# Shaping a minibinder against a RelE/ParE family toxin

The target, a type II toxin-antitoxin system RelE/ParE family toxin from Porphyromonas: MRIVFEDPRLEKLLANKAKAYRKYGHKAINTLYARLSDIESVASVSELAMLPGDFHQLKHNMSGLWACSLTGALRLIMRVEDDMTAIIEITDYHKRK

The starting minibinder, 63 residues long: MKKLTEAKAKRIIEIATKQAIRSLKRLAEILEDNGEVTEEDIRDAAKDIVEGLVKTYEVIAAE

This is the structural model for those sequences.
Amino acid sequence: MRIVFEDPRLEKLLANKAKAYRKYGHKAINTLYARLSDIESVASVSELAMLPGDFHQLKHNMSGLWACSLTGALRLIMRVEDDMTAIIEITDYHKRK
Amino acid sequence: MKKLTEAKAKRIIEIATKQAIRSLKRLAEILEDNGEVTEEDIRDAAKDIVEGLVKTYEVIAAE
């Protein structure tokens, strides 16, 4: 699936690996890159559910919001459409309980 | 008795194989980017490979 970033600041941060590692740490950023690679490799929403990282839909609605795990309490929030995944944010799981 | 059809088994194996190859190729990228691969990197890749296989089985077996 094609990946786009809704937040250009997040896209810029992730393009600067040194800064990304300082902000989130080695494990979270390496996991994030792994998640992005996996998302790019699948052809459909049904295949997202087959990926490692607890990919799941956040709400039963038409928004297409999904989450997957990064490390600890960090999660990647995305909007999933037929052929595209929009990266929305990295968030702390405890803030969303 | 829960027995996968030949078609489902082939799909699971194909999908899980591609996912595992991606996870291992990610280790090569880590080596290139960081100049090293740690034990944690190896263990994380192994965890993803195992989880990907199981998740793939669960989704396909439920079809």

The site on the target ran from a polar, largely basic region (Lys17, His26, Lys27, Asn30, Arg35), past Asp38 and Ser41, to a nonpolar patch around Met50 and Pro52. The binder faced it with two helices. All structures and outcomes here were computed predictions, with nothing measured at the bench. Each candidate was built on the best design so far, called the template, and compared with it.

## Helix 2 and the binder's acidic residues

The first candidate was D48E/I60F. Binder Asp48 had formed a salt bridge with target Arg35 and rested against Pro52, while binder Ile60 touched target Met50. Predicted binding was greatly reduced, and no reliable complex emerged. Either larger side chain may have fitted poorly, even though glutamate kept the charge.

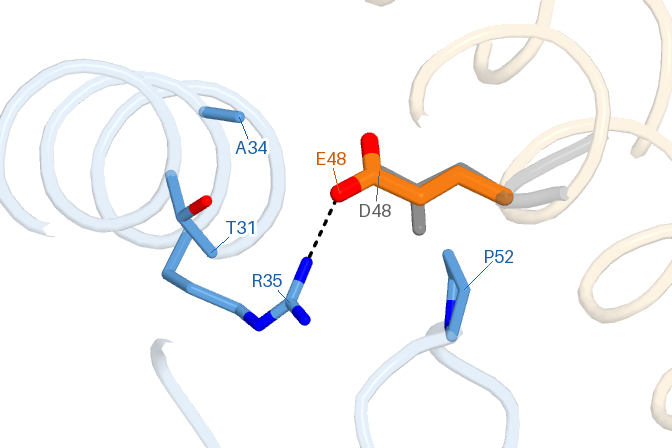
D48E, with the old side chain in gray, the new one in orange, and target Thr31, Ala34, Arg35 and Pro52 in blue. These views use one predicted model apiece and draw its polar contacts as dashes; the discussion ignores those that don't recur across predictions.

D33E/D44P/D48F replaced aspartates paired with target Lys17, Lys27 and Arg35, respectively. This candidate was predicted to bind far worse, and its placement was uncertain. Lost negative charge was a plausible cause, as was proline's tendency to break a helix.

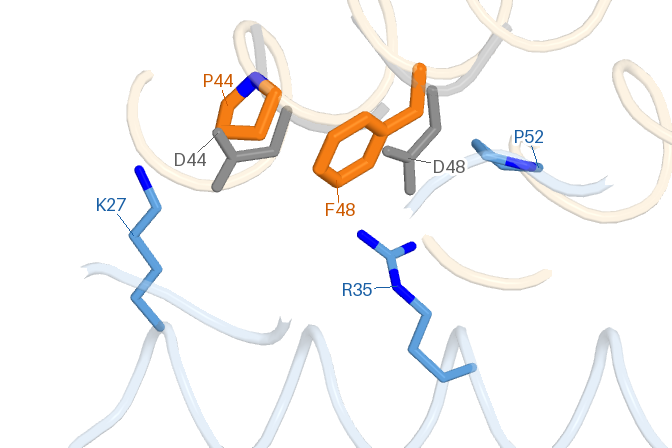
D48F and D44P, laid onto the template's pose, near target Lys27, Arg35 and Pro52.

D44Q/K55W changed the aspartate that bridged to target Lys27 and a lysine lying against target Met50. The pair was predicted to destabilize the complex severely. No dependable contacts could be read, but a neutral amide cannot form a salt bridge, and tryptophan may have been too bulky.

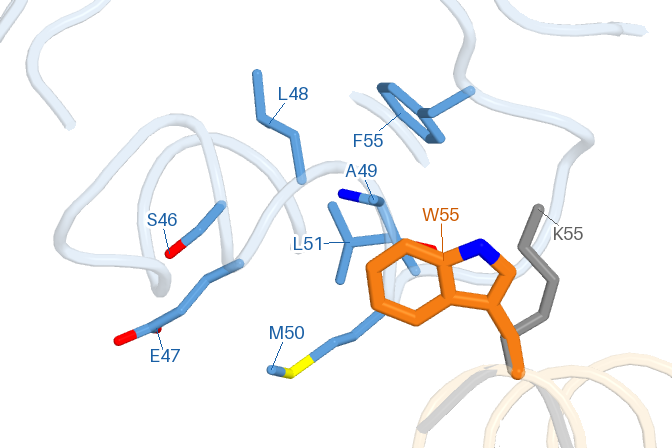
K55W, superimposed on the template's pose, with target Ala49, Met50, Leu51 and Phe55.

In E51Q/K55R, the same lysine changed along with binder Glu51, which had touched target Pro52 and hydrogen-bonded to the Gly53 backbone. Predicted binding was essentially unchanged, and the template stayed. Gln51 kept the glutamate's contacts, suggesting that they needed no charge. Arg55 still met target Met50 and added hydrogen bonds to the Ala49 and Phe55 backbones, while binder Arg26 gained a salt bridge to target Asp38. The contacts did not explain the lack of benefit.

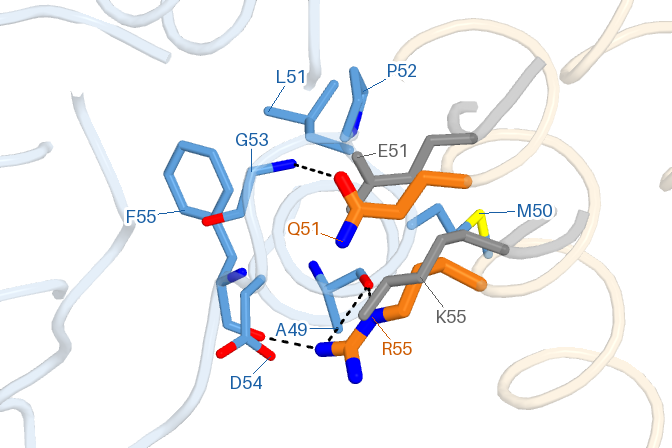
K55R and E51Q beside the target stretch from Ala49 to Phe55.

G52F/I60F placed aromatic rings where glycine had grazed target Met50 and Pro52 and isoleucine had contacted Met50. The combination was predicted to be strongly deleterious, leaving no trustworthy binding geometry. Position 52 perhaps had little room, although I60F, shared with the first candidate, could also have been responsible.

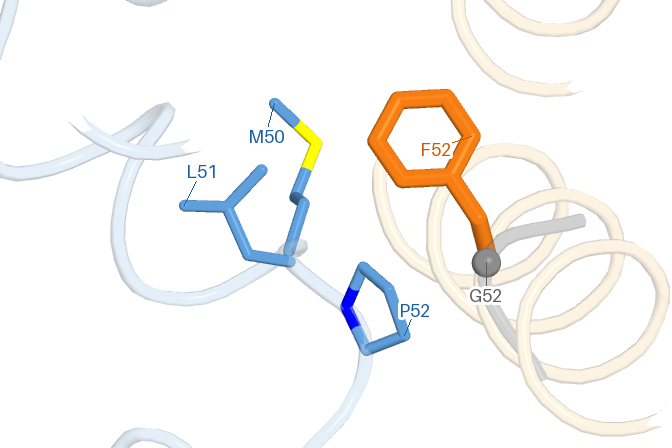
G52F with target Met50, Leu51 and Pro52.

D33Q/T56Y altered the salt-bridge partner of target Lys17 and a threonine set against target Met50. Much weaker binding was predicted, without a settled pose. Neutralizing the aspartate, crowding the methionine, or both might have accounted for it.

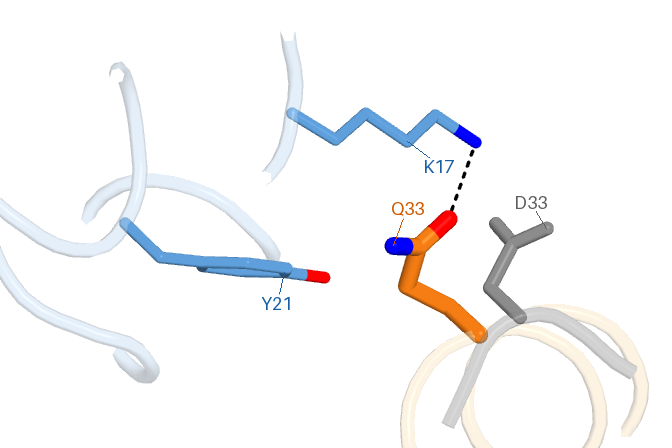
D33Q near target Lys17 and Tyr21.

Next came D41E/K55L. Binder Asp41 had hydrogen-bonded to target His26, and binder Lys55 had lain along target Met50. Predicted binding fell sharply, and the binder could not be placed reliably. Since the Arg55 candidate was tolerated while those with leucine or tryptophan were not, that position may have preferred a long, basic side chain, though it never changed alone.

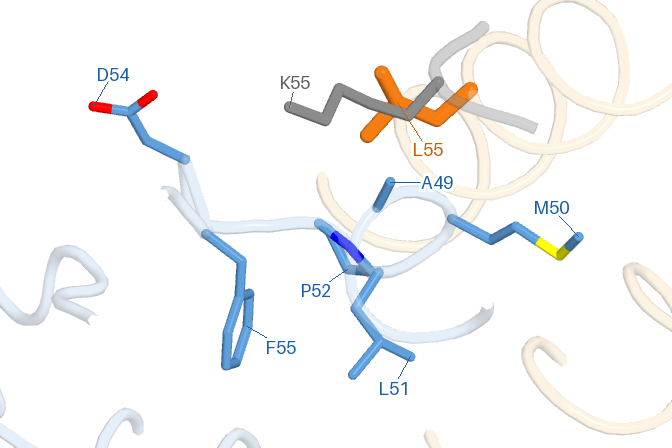
K55L among target Ala49, Met50, Pro52 and Phe55.

## Helix 1 and the middle of the site

Q19S/R22Y replaced a glutamine hydrogen-bonded to the target Met50 backbone and an arginine that bridged to target Asp38 and hydrogen-bonded to Ser41. The candidate was predicted to bind far more weakly. Its pose was unresolved, but serine probably lacked the reach of glutamine, and tyrosine offered no positive charge.

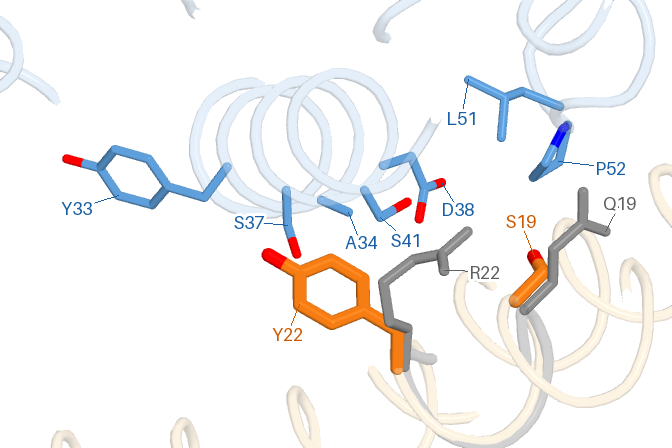
R22Y and Q19S, laid onto the template's pose, with target Ser37, Asp38, Ser41 and Pro52.

Q19R/N34Q/E40D changed that glutamine again, together with an asparagine that skimmed target Tyr21, His26 and Asn30, and a glutamate paired with target Lys27. Predicted binding was reduced. Arg19 touched target Leu51, Gln34 met target Tyr21 and hydrogen-bonded to His26, and Asp40 made no steady contact. Binder Lys55 gained a bond to the target Leu51 backbone, but binder Arg22 lost its polar links and Thr56 left target Met50. The losses apparently outweighed the gains.

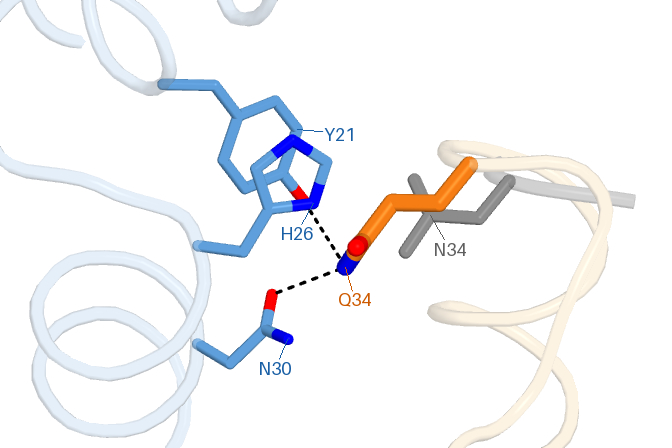
N34Q with target Tyr21, His26 and Asn30.

In K3E/I15Y/S23R, only the isoleucine had been in steady contact with the target, at Met50. Predicted binding improved, and this candidate became the template. Tyr15 kept that contact, Arg23 reached target Ala34, and binder Arg22 now also touched target Ser37. Glu3 stayed off the interface. Broader packing along helix 1 was a likely reason, though no substitution was isolated.

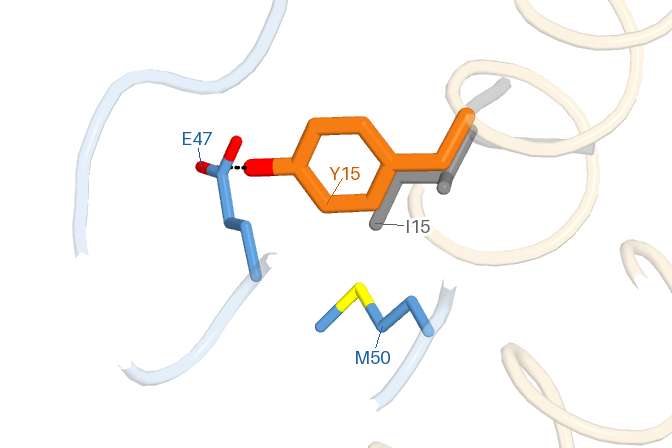
I15Y beside target Glu47 and Met50.

## The charged contacts of both helices

On the new template, D33K/I60E replaced the aspartate paired with target Lys17 and the isoleucine on target Met50. It was predicted to destabilize the complex greatly. Lys33 now sat near the like charge of target Lys17, and Glu60 brought a carboxylate to nonpolar Met50, both probably at a cost. Helix 1 contacts also shifted: Tyr15 reached target Val42 and the Glu47 backbone, Gln19 switched to target Ser41, and binder Arg22 lost its hydrogen bond there.

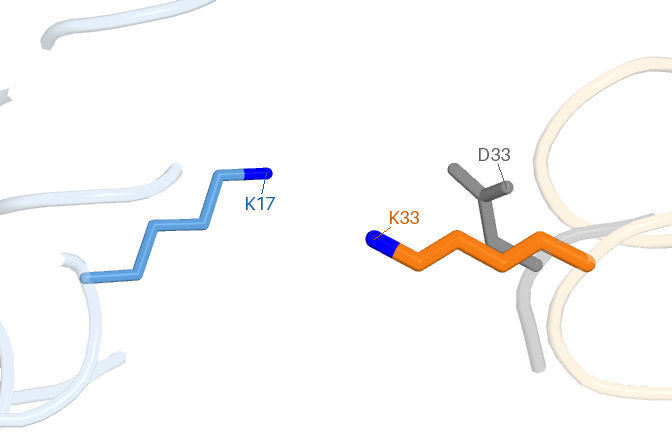
D33K and target Lys17, with the old binder laid onto the new pose.

R22Q/D44S exchanged the arginine spanning target Ser37, Asp38 and Ser41, and the aspartate bridging to target Lys27. This candidate was predicted to bind worse. Gln22 hydrogen-bonded to both target serines, whereas Ser44 found no lasting partner. Binder Arg23 took over the bridge to target Asp38 but came close to the positive target Arg35. These replacements seemingly did not make up for the original ion pairs.

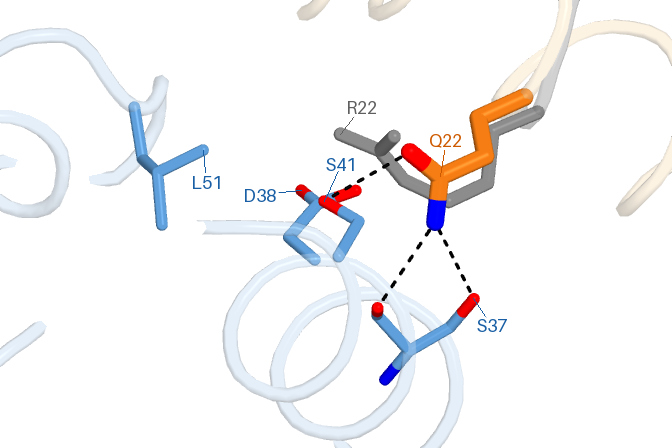
R22Q with target Ser37, Asp38, Ser41 and Leu51.

## From the target's His26 to its Met50 patch

Q19H/N34Q changed the glutamine bonded to the target Met50 backbone and the asparagine at the edge of target Tyr21, His26 and Asn30. The pair was predicted to be beneficial and was carried forward. His19 settled against target Pro52, and Gln34 hydrogen-bonded to target Tyr21, His26 and Asn30, although binder Arg22 lost its bond to target Ser41. Glutamine's extra methylene probably supplied useful reach. If so, its companions in Q19R/N34Q/E40D had masked that benefit.

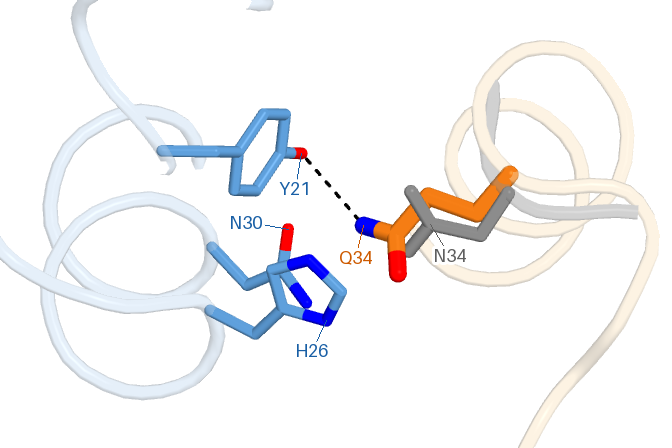
N34Q facing target Tyr21, His26 and Asn30.

Q34H/D44Y/D48F put rings in place of that hydrogen-bonding glutamine and the aspartates paired with target Lys27 and Arg35. Predicted binding was drastically reduced, with no credible arrangement of the two chains. Removing acids opposite a basic surface again offered a likely explanation.

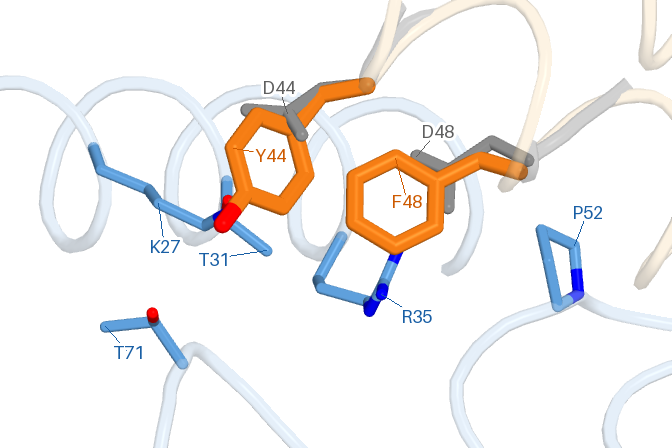
D48F and D44Y, overlaid on the template's pose, near target Lys27, Arg35 and Pro52.

R22G/E40I/I60T replaced the salt-bridge partners of target Asp38 and Lys27, along with the isoleucine against target Met50. Weaker binding was predicted. Gly22 had no steady contact, while Ile40 and Thr60 only brushed their former partners. A new hydrogen bond from binder His19 to target Asp38 appeared insufficient to compensate.

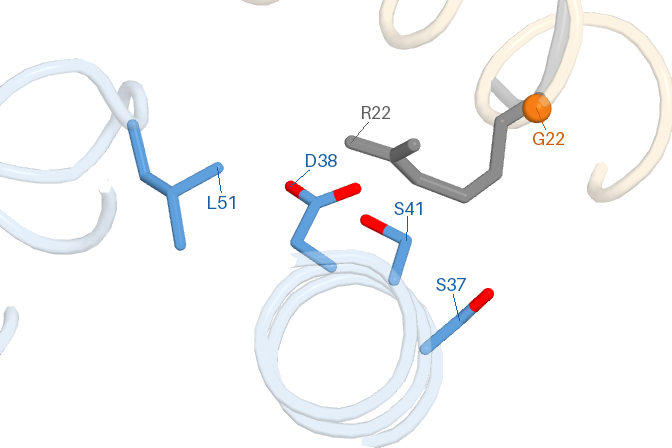
R22G opposite target Ser37, Asp38, Ser41 and Leu51.

Y15F/L53A changed a tyrosine that, in this template, touched target Glu47 and Met50 and hydrogen-bonded to Glu47, plus a leucine with no regular target contact. The candidate was predicted to bind more tightly and became the template. Phe15 nestled among target Val42, Glu47, Met50 and Leu51, and binder Thr56 gained a hydrogen bond to the Met50 backbone. Losing the hydroxyl may have let the ring fit this mostly nonpolar patch better. Ala53 remained off the interface but could have contributed indirectly.

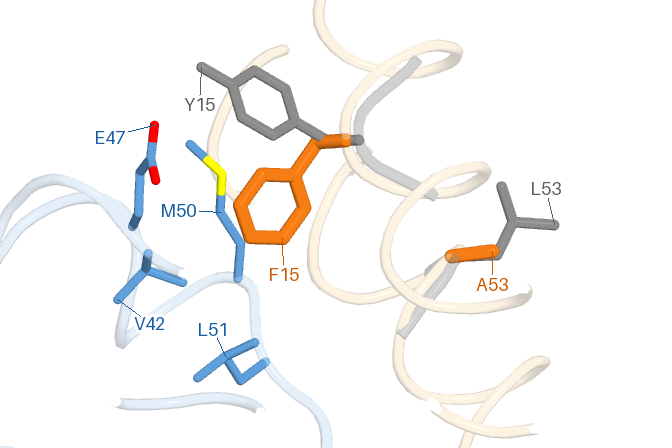
Y15F and L53A with target Val42, Glu47, Met50 and Leu51.

## The interface as a whole

The best design combined K3E/I15F/Q19H/S23R/N34Q/L53A. Its interface was modelled with confidence, and it was predicted to bind far better than the starting design.

Its sequence was: MKELTEAKAKRIIEFATKHAIRRLKRLAEILEDQGEVTEEDIRDAAKDIVEGAVKTYEVIAAE

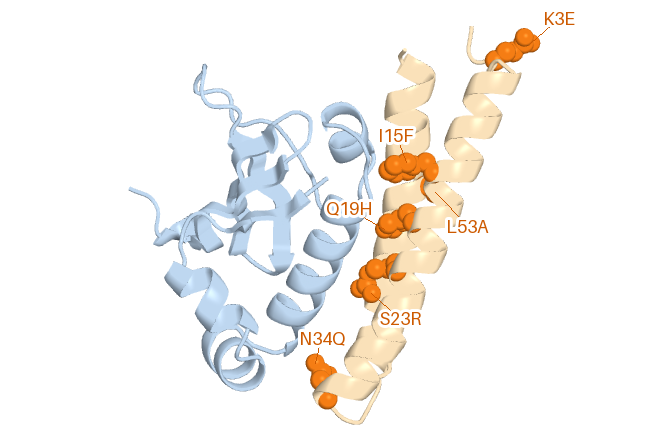
The final complex, with the target in pale blue, the binder in pale orange, and side chains that differ from the start as orange spheres.

Around the target's Met50 and Pro52, the predictions favored close packing: a nonpolar ring at binder position 15 and histidine at 19, supported by Thr56, Val59, Ile60 and a long, basic residue at 55. Position 51 accepted glutamate or glutamine. In the middle of the site, they favored binder Arg22 against target Asp38, with binder Arg23 and Arg26 over target Ala34. Toward the basic region, they favored glutamine at binder position 34 and acids at 33, 40, 44 and 48, facing target Lys17, Lys27 and Arg35.

Because substitutions always came in groups, these preferences remained inferences. The predictions argued against removing or reversing the paired charges, putting proline into helix 2, adding bulky rings at binder positions 52, 55, 56 or 60, and making position 60 polar.